# Changes to a minibinder against a Bradyrhizobium DUF6884 protein

Target, a DUF6884 domain-containing protein from Bradyrhizobium (possibly one domain of it): MGEKMATRVTFVSCVKTKSATPELAEYLYISPWFRMAREWARRNSERWFILSAEYGIIEPSKLIAPYERTLNGSSVEDRYNWSQRVIEQIVEWDLRGQWAYVLAGESYRRFLIETLGQRFDRVRVPMEGLMMGQQLSWMKNELGG

Starting minibinder, 86 residues: HFFFFFFLDEDDADEYAKILEAALEDFEDMMDPDEMSDEEITEEFEAIAYALFGDDGDDGDGEGVLQRIIRALLSRFLRRRERRRQ

Folding the sequences together gives this model.
Amino acid sequence: MGEKMATRVTFVSCVKTKSATPELAEYLYISPWFRMAREWARRNSERWFILSAEYGIIEPSKLIAPYERTLNGSSVEDRYNWSQRVIEQIVEWDLRGQWAYVLAGESYRRFLIETLGQRFDRVRVPMEGLMMGQQLSWMKNELGG
Amino acid sequence: HFFFFFFLDEDDADEYAKILEAALEDFEDMMDPDEMSDEEITEEFEAIAYALFGDDGDDGDGEGVLQRIIRALLSRFLRRRERRRQ
């Protein structure tokens, strides 16, 4: 039963729209999508992390400056290389548990799912297959219910 | 801030536009609108606005401030996308 009982971890992708000045990572990303995803992660997880195109996996409390890098529209090779960096961080930080929730599009999650499945009992992509309006509605319902 | 989204009116038109523009940046960043039809994009703009602001843009016979903002942003978006696809 050890260290893995009921541990829930959520991974939230970064977004393009950022504050113009350095902020704690959780406040750097200022879009409606990110704000809802952040709140969902806070309510459904004991820990949560941001998948940053620039920094890999980061804690929400890390102070970071705004950046322009994105994986959306990037090559498969770039997404794979970025994912290998994140995988190394997952191993180094010994991230594991019962549930991994992934609030991130294909560009960020594609090469992470297998490793997450090896370290967590269950991996969920709750908004997989949903368009943006459906994603926002899903999160709003979860946060209001 | 909590009640802001429930009680927006015409005097808040700039705030509606700001919030919707940010969500549409999310849409353009995270979805692939160049692979979508104009109709699909229109449906997405309406769905996004509904998710953010609820049904307050539907006032029956006429077009409210929110619906005018949605239409303006959609028209700009489709024209910009059309230039990129040519």

The site centered on a hydrophobic patch formed by target P32, W33, M131, M132 and L136, with a polar edge at K16, T17, S31 and N72. The binder's first helix spanned patch and edge, while its second lay against the target stretch from M131 to K140. All structures and binding effects described here were computed, and however plausible, none was measured.

## Candidate 1: I19->L/A22->Q/F27->W

In the binder's first helix, I19 grazed target P32, A22 rested on it, and F27 lay against target M132. Predicted affinity was about the same, so the starting design remained the incumbent. L19 packed against target P32, Q22 reached T17 and W27 kept M132, but binder D26 shifted from target W33 toward V15 and K16. The gains and losses may have canceled.

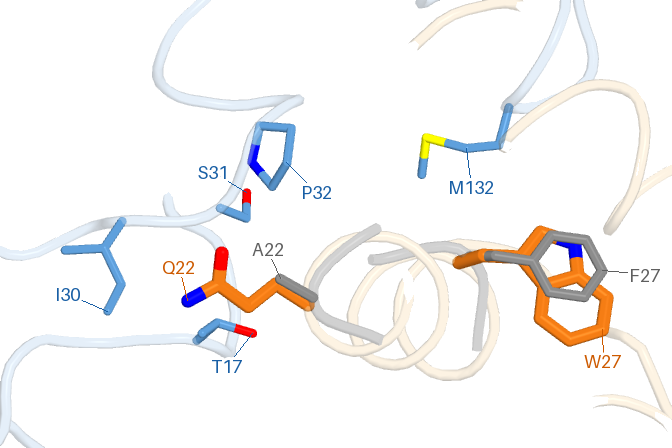
A22->Q/F27->W near target T17, P32 and M132, with old side chains gray, new ones orange and target residues blue. These views use one predicted model apiece and draw its polar contacts as dashes; the text counts only contacts that most of the models share.

## Candidate 2: I19->L/D26->N/F27->L/E44->V

Besides I19 and F27, two binder acids changed: D26, hydrogen-bonded to target S31 and the W33 backbone, and E44, bonded to the backbone of target M132 and G133. The predicted loss was large, and the binder could not be placed reliably. E44 met the start of a target helix, where exposed amides favor a carboxylate, so valine plausibly removed an anchor.

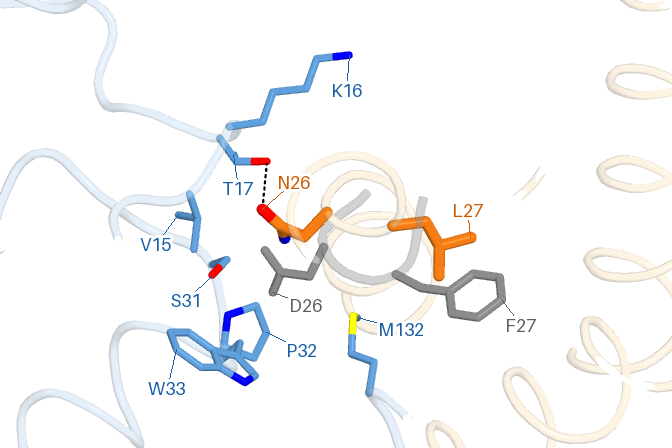
D26->N/F27->L beside target S31, W33 and M132.

## Candidate 3: A23->L/E25->R/I48->L

Binder A23 touched target P32, E25 hydrogen-bonded to target T17, and I48, on the second helix, covered target M132 and L136. This was a much poorer predicted binder. L23 still met target P32, but R25 only brushed T17, L48 traded L136 for G133, and binder D26 left target W33. Extra bulk at position 23 may have displaced the helix.

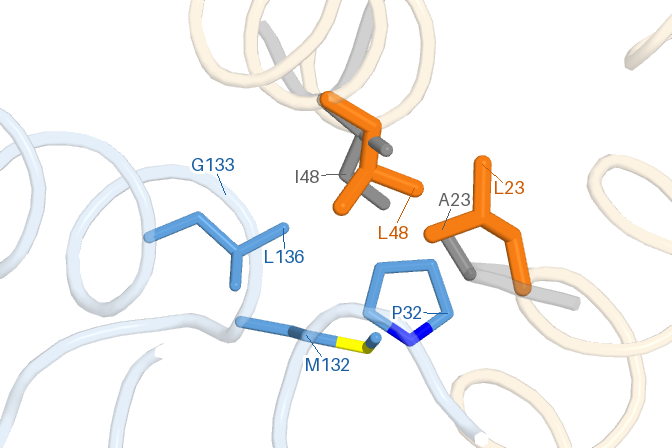
I48->L/A23->L with target P32, M132, G133 and L136.

## Candidate 4: A22->R/F27->I/E44->N/L52->A

Binder A22 and L52 shared target P32, with L52 also reaching L136, while F27 and E44 engaged target M132. The combination was computed to be strongly unfavorable and gave no dependable pose. Shortening both E44 and L52 probably weakened the second helix's hold at two points.

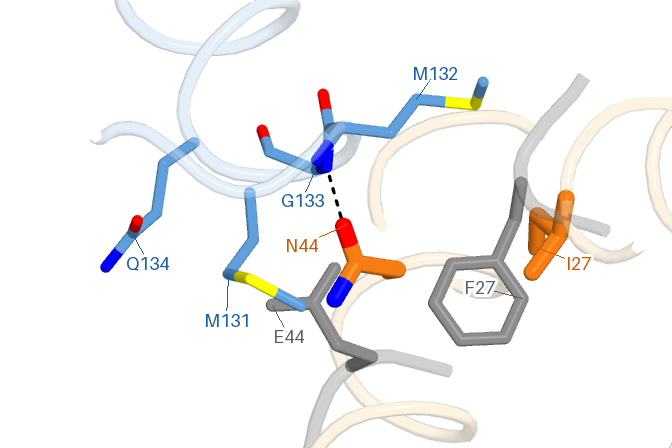
E44->N/F27->I around target M131, M132 and G133.

## Candidate 5: M30->A/E44->Y/A51->S

Binder M30 bridged target W33 and M132, E44 capped the target helix, and A51 sat against target L136 and S137. Predicted affinity was far lower, with the binding mode unresolved. Losing the methionine's packing or the carboxylate's hydrogen bonds could each explain it.

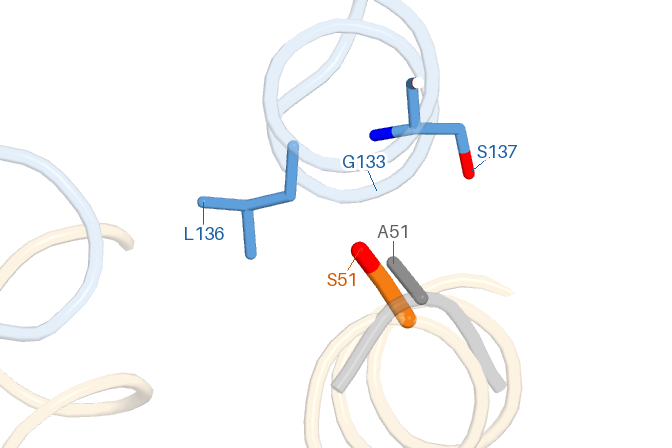
A51->S laid onto the incumbent's pose, near target G133, L136 and S137.

## Candidate 6: D12->N/A22->Q/F27->W/M31->F

Binder D12 lay in a loop without lasting target contact. On the first helix, A22 touched target P32, F27 target M132, and M31 both target M131 and M132. The result was a predicted gain, and all four changes passed into the new incumbent.

Q22 met target T17 and S31, W27 and F31 kept their methionine partners, and binder D26 exchanged the backbone of target W33 for that of K16 and T17. Since candidate 1 had carried Q22 and W27 without benefit, F31 seemed a likely contributor, as aromatic rings pack well against methionine. It was never tested alone, however.

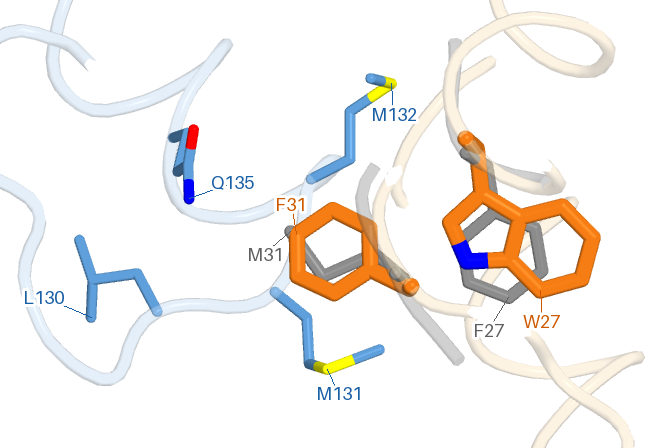
M31->F/F27->W beside target L130, M131, M132 and Q135.

## Candidate 7: L24->V/I41->V/G64->E

These binder residues, one in each helix, had no persistent contact with the target. Predicted affinity was essentially unchanged, and candidate 6 stayed the incumbent. The replacements also stayed off the target, which probably explained their tolerance, although binder D26 drifted back toward target W33.

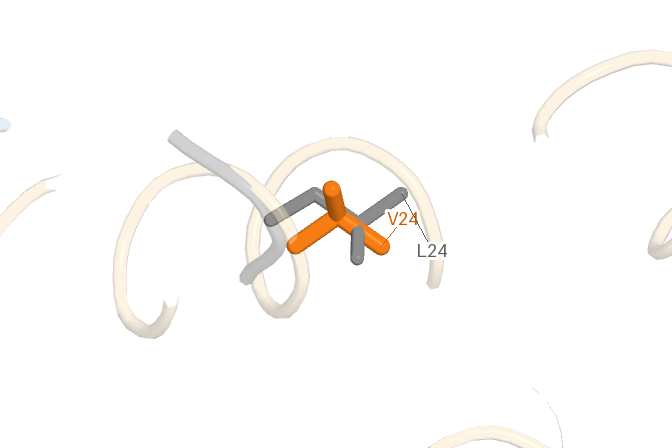
L24->V, with no target residue near enough to draw.

## Candidate 8: Q22->K/E44->R/I48->M/A51->G

Binder Q22 lay against target T17 and S31, while E44, I48 and A51 followed the target helix from M132 to K140. A large predicted loss followed, with no trustworthy placement. Arginine reversed the charge suited to that helix's start, and glycine may have loosened the binder's own helix.

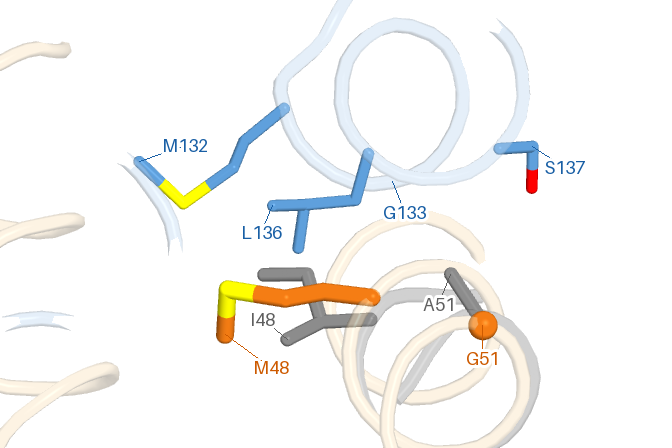
A51->G/I48->M laid onto the incumbent's pose, near target M132, L136 and S137.

## Candidate 9: E15->L/I19->L/G57->I

Of these binder residues, only I19 had even a marginal target partner, P32. This was a better predicted binder and became the incumbent, adding all three changes to those of candidate 6.

L19 packed against target P32, while L15 and I57 made no steady contact. Elsewhere, binder F2 and F3 gained target M36, and the binder L52 backbone bonded to target K140. L19 had brought no net gain in candidate 1, so the benefit may have been partly indirect, through better seating of the binder's N-terminus.

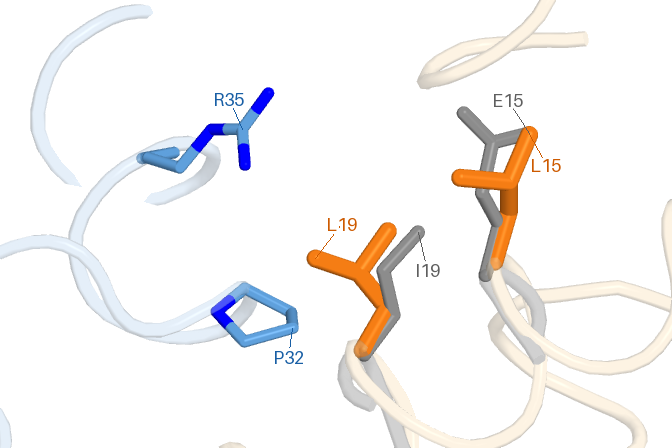
I19->L/E15->L near target P32 and R35.

## Candidate 10: W27->R/D29->W/D55->Y

Binder W27 covered target M132, D29 lay against target K16 and hydrogen-bonded to T70 and N72, and D55 skimmed target K140 and G145. The changes were computed to be highly unfavorable. R27 kept target M132 and W29 spread over target C14 to K16 and Y67 to T70, but the aspartate's hydrogen bonds vanished and binder F3 lost its packing. Broader contact apparently could not replace a polar fit.

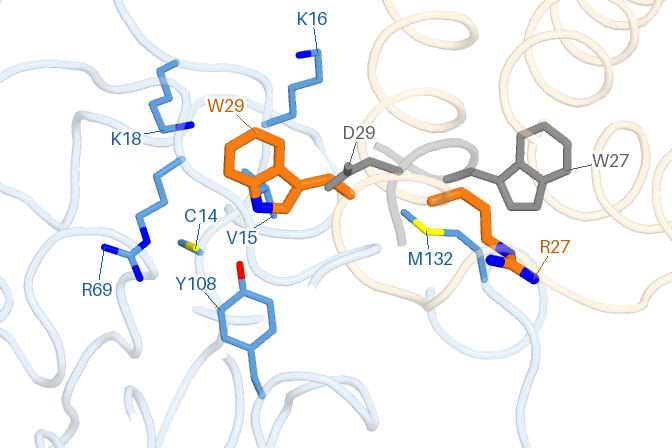
D29->W/W27->R with target C14, V15, K16, R69 and M132.

## Candidate 11: L19->F/Q22->M/A47->G/I48->G

Binder L19 touched target P32, and Q22 target T17 and I30. A47 grazed target G133, next to I48 on the hydrophobic patch. Predicted affinity fell sharply, and no reliable complex emerged. Adjacent glycines likely destabilized the second helix while uncovering target M132 and L136.

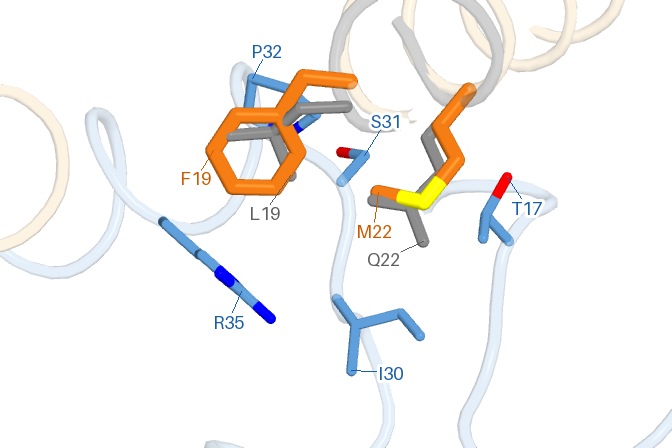
Q22->M/L19->F near target T17, I30, P32 and R35.

## Candidate 12: Q22->A/M30->W/I48->M

Binder Q22 rested on target T17 and I30, while M30 and I48 shared target M132 and reached W33 and L136, respectively. The candidate was a far poorer predicted binder. A22 still touched target T17, M48 kept its partners, and W30 added target A104, G105 and Q135. Binder D29 lost target K16 and binder L52 its bond to target K140, perhaps because the indole wedged the surfaces apart, but the contacts did not clearly explain so large a loss.

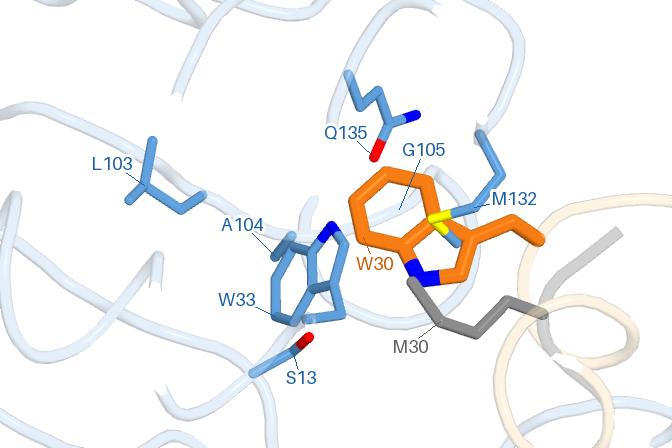
M30->W among target W33, A104, G105, M132 and Q135.

## Candidate 13: F2->Y/A23->V/E44->F

Binder F2 nestled against target M36, E39 and L143, A23 faced target P32, and E44 held the start of the target helix. The predicted loss was severe and the pose uncertain. Phenylalanine could not reproduce the glutamate's hydrogen bonds, a likely cause, though valine may also have crowded target P32.

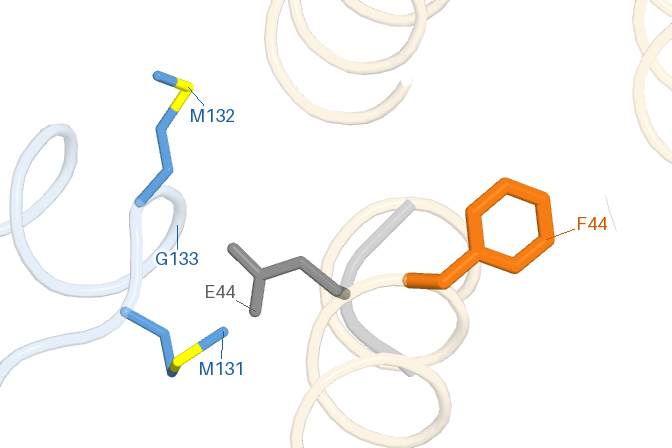
E44->F laid onto the incumbent's pose, beside target M131, M132 and G133.

## Candidate 14: A23->V/D26->N/M36->Q/D55->N

Binder A23 met target P32, and D26 hydrogen-bonded to target T17, S31 and the K16 and T17 backbone. The binder's own M36 touched target M131, with D55 at the rim. Predicted affinity was much lower, without a well-defined pose. Asparagine swaps an acceptor oxygen for a donor, which may have broken the network around position 26.

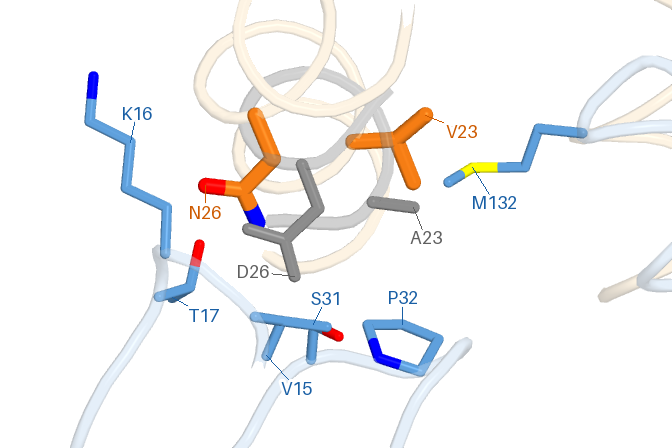
D26->N/A23->V laid onto the incumbent's pose, near target K16, T17, S31 and P32.

## Candidate 15: F2->Y/E25->I/L52->D

Binder F2 sat on target M36, E39 and L143, E25 brushed target T17, and L52 bridged target P32 and L136. This set was computed to be very unfavorable. I25 gained packing against target K16 and T17, but D52 kept only P32, Y2 disengaged, and binder F3 and L19 lost target P32. A charge on the hydrophobic patch was probably costly.

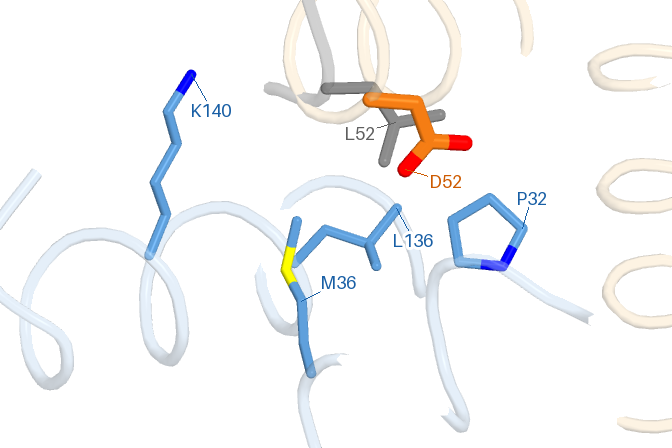
L52->D with target P32, M36, L136 and K140.

## Candidate 16: Q22->N/M36->E/A51->M/D55->H

Binder Q22 contacted target T17 and I30, binder M36 target M131, and A51 target L136, S137 and K140, with D55 again marginal. The outcome was a large predicted loss. N22 kept only target T17, E36 scarcely reached M131, and H55 had no lasting partner. M51 packed where alanine had, but its bulk may have lifted the helix, since binder L52 lost its bond to target K140.

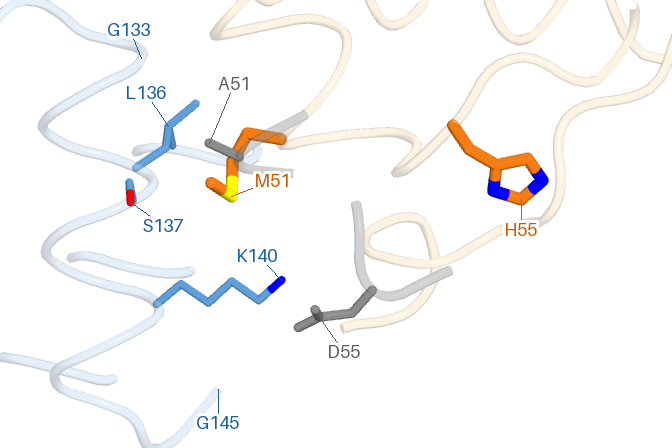
A51->M/D55->H near target L136, S137, K140 and G145.

## Candidate 17: F2->Y/D29->T/L52->Q/D55->H

Binder F2 lay on target M36, D29 bonded to target T70 and N72, L52 covered target P32 and L136, and D55 skirted target K140. Predicted affinity dropped steeply, and the binder found no convincing position. Losing both a carboxylate at the polar edge and a leucine on the patch was a plausible cause.

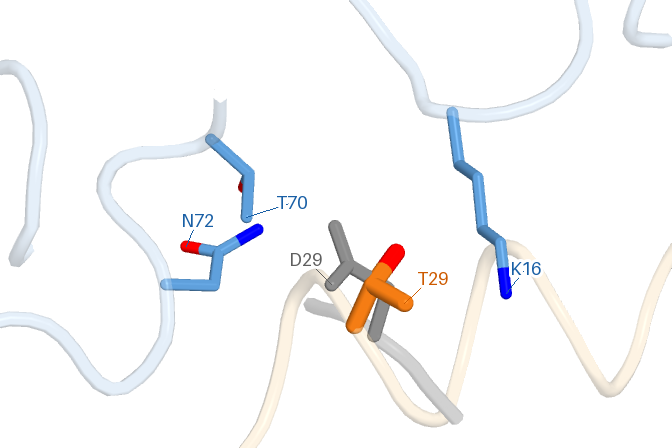
D29->T beside target K16, T70 and N72.

## The final design and what the target favored

Candidate 9 was the best overall and a better predicted binder than the start, with a confidently modelled interface. It carried D12->N/E15->L/I19->L/A22->Q/F27->W/M31->F/G57->I.

Final sequence: HFFFFFFLDEDNADLYAKLLEQALEDWEDMFDPDEMSDEEITEEFEAIAYALFGDDIDDGDGEGVLQRIIRALLSRFLRRRERRRQ

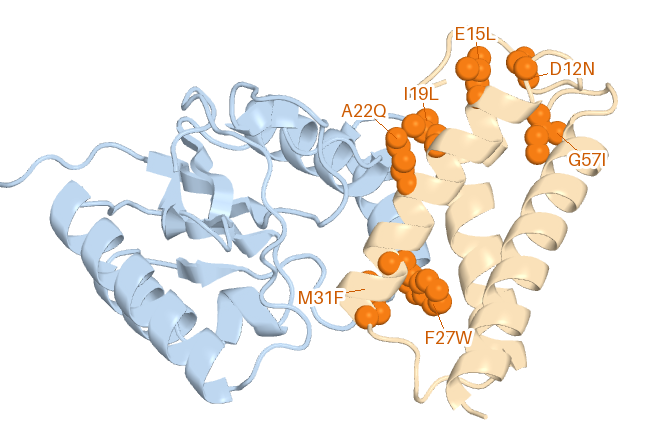
The final complex, with the target pale blue, the binder pale orange and side chains that differ from the start as orange spheres.

The predictions favored a hydrophobic face held in register by carboxylates. Binder D26 served the target's K16, T17 and S31, D29 its T70 and N72, and E44 the backbone of its M132 and G133. Between these, aromatic W27 and F31 and nonpolar M30, M36 and I48 covered the target's M131 and M132. Leucines at binder positions 19 and 52 suited target P32, phenylalanines at 2 and 3 reached target M36, and alanine fitted the close approaches at 23 and 51.

The predictions disfavored every candidate that replaced one of those acids, enlarged either alanine, or altered binder M30, I48 or L52, although changes always came in groups and individual blame remained an inference. They argued for avoiding glycine in the second helix, polar side chains at position 52, and tryptophan at 29 or 30, even where it touched more of the target.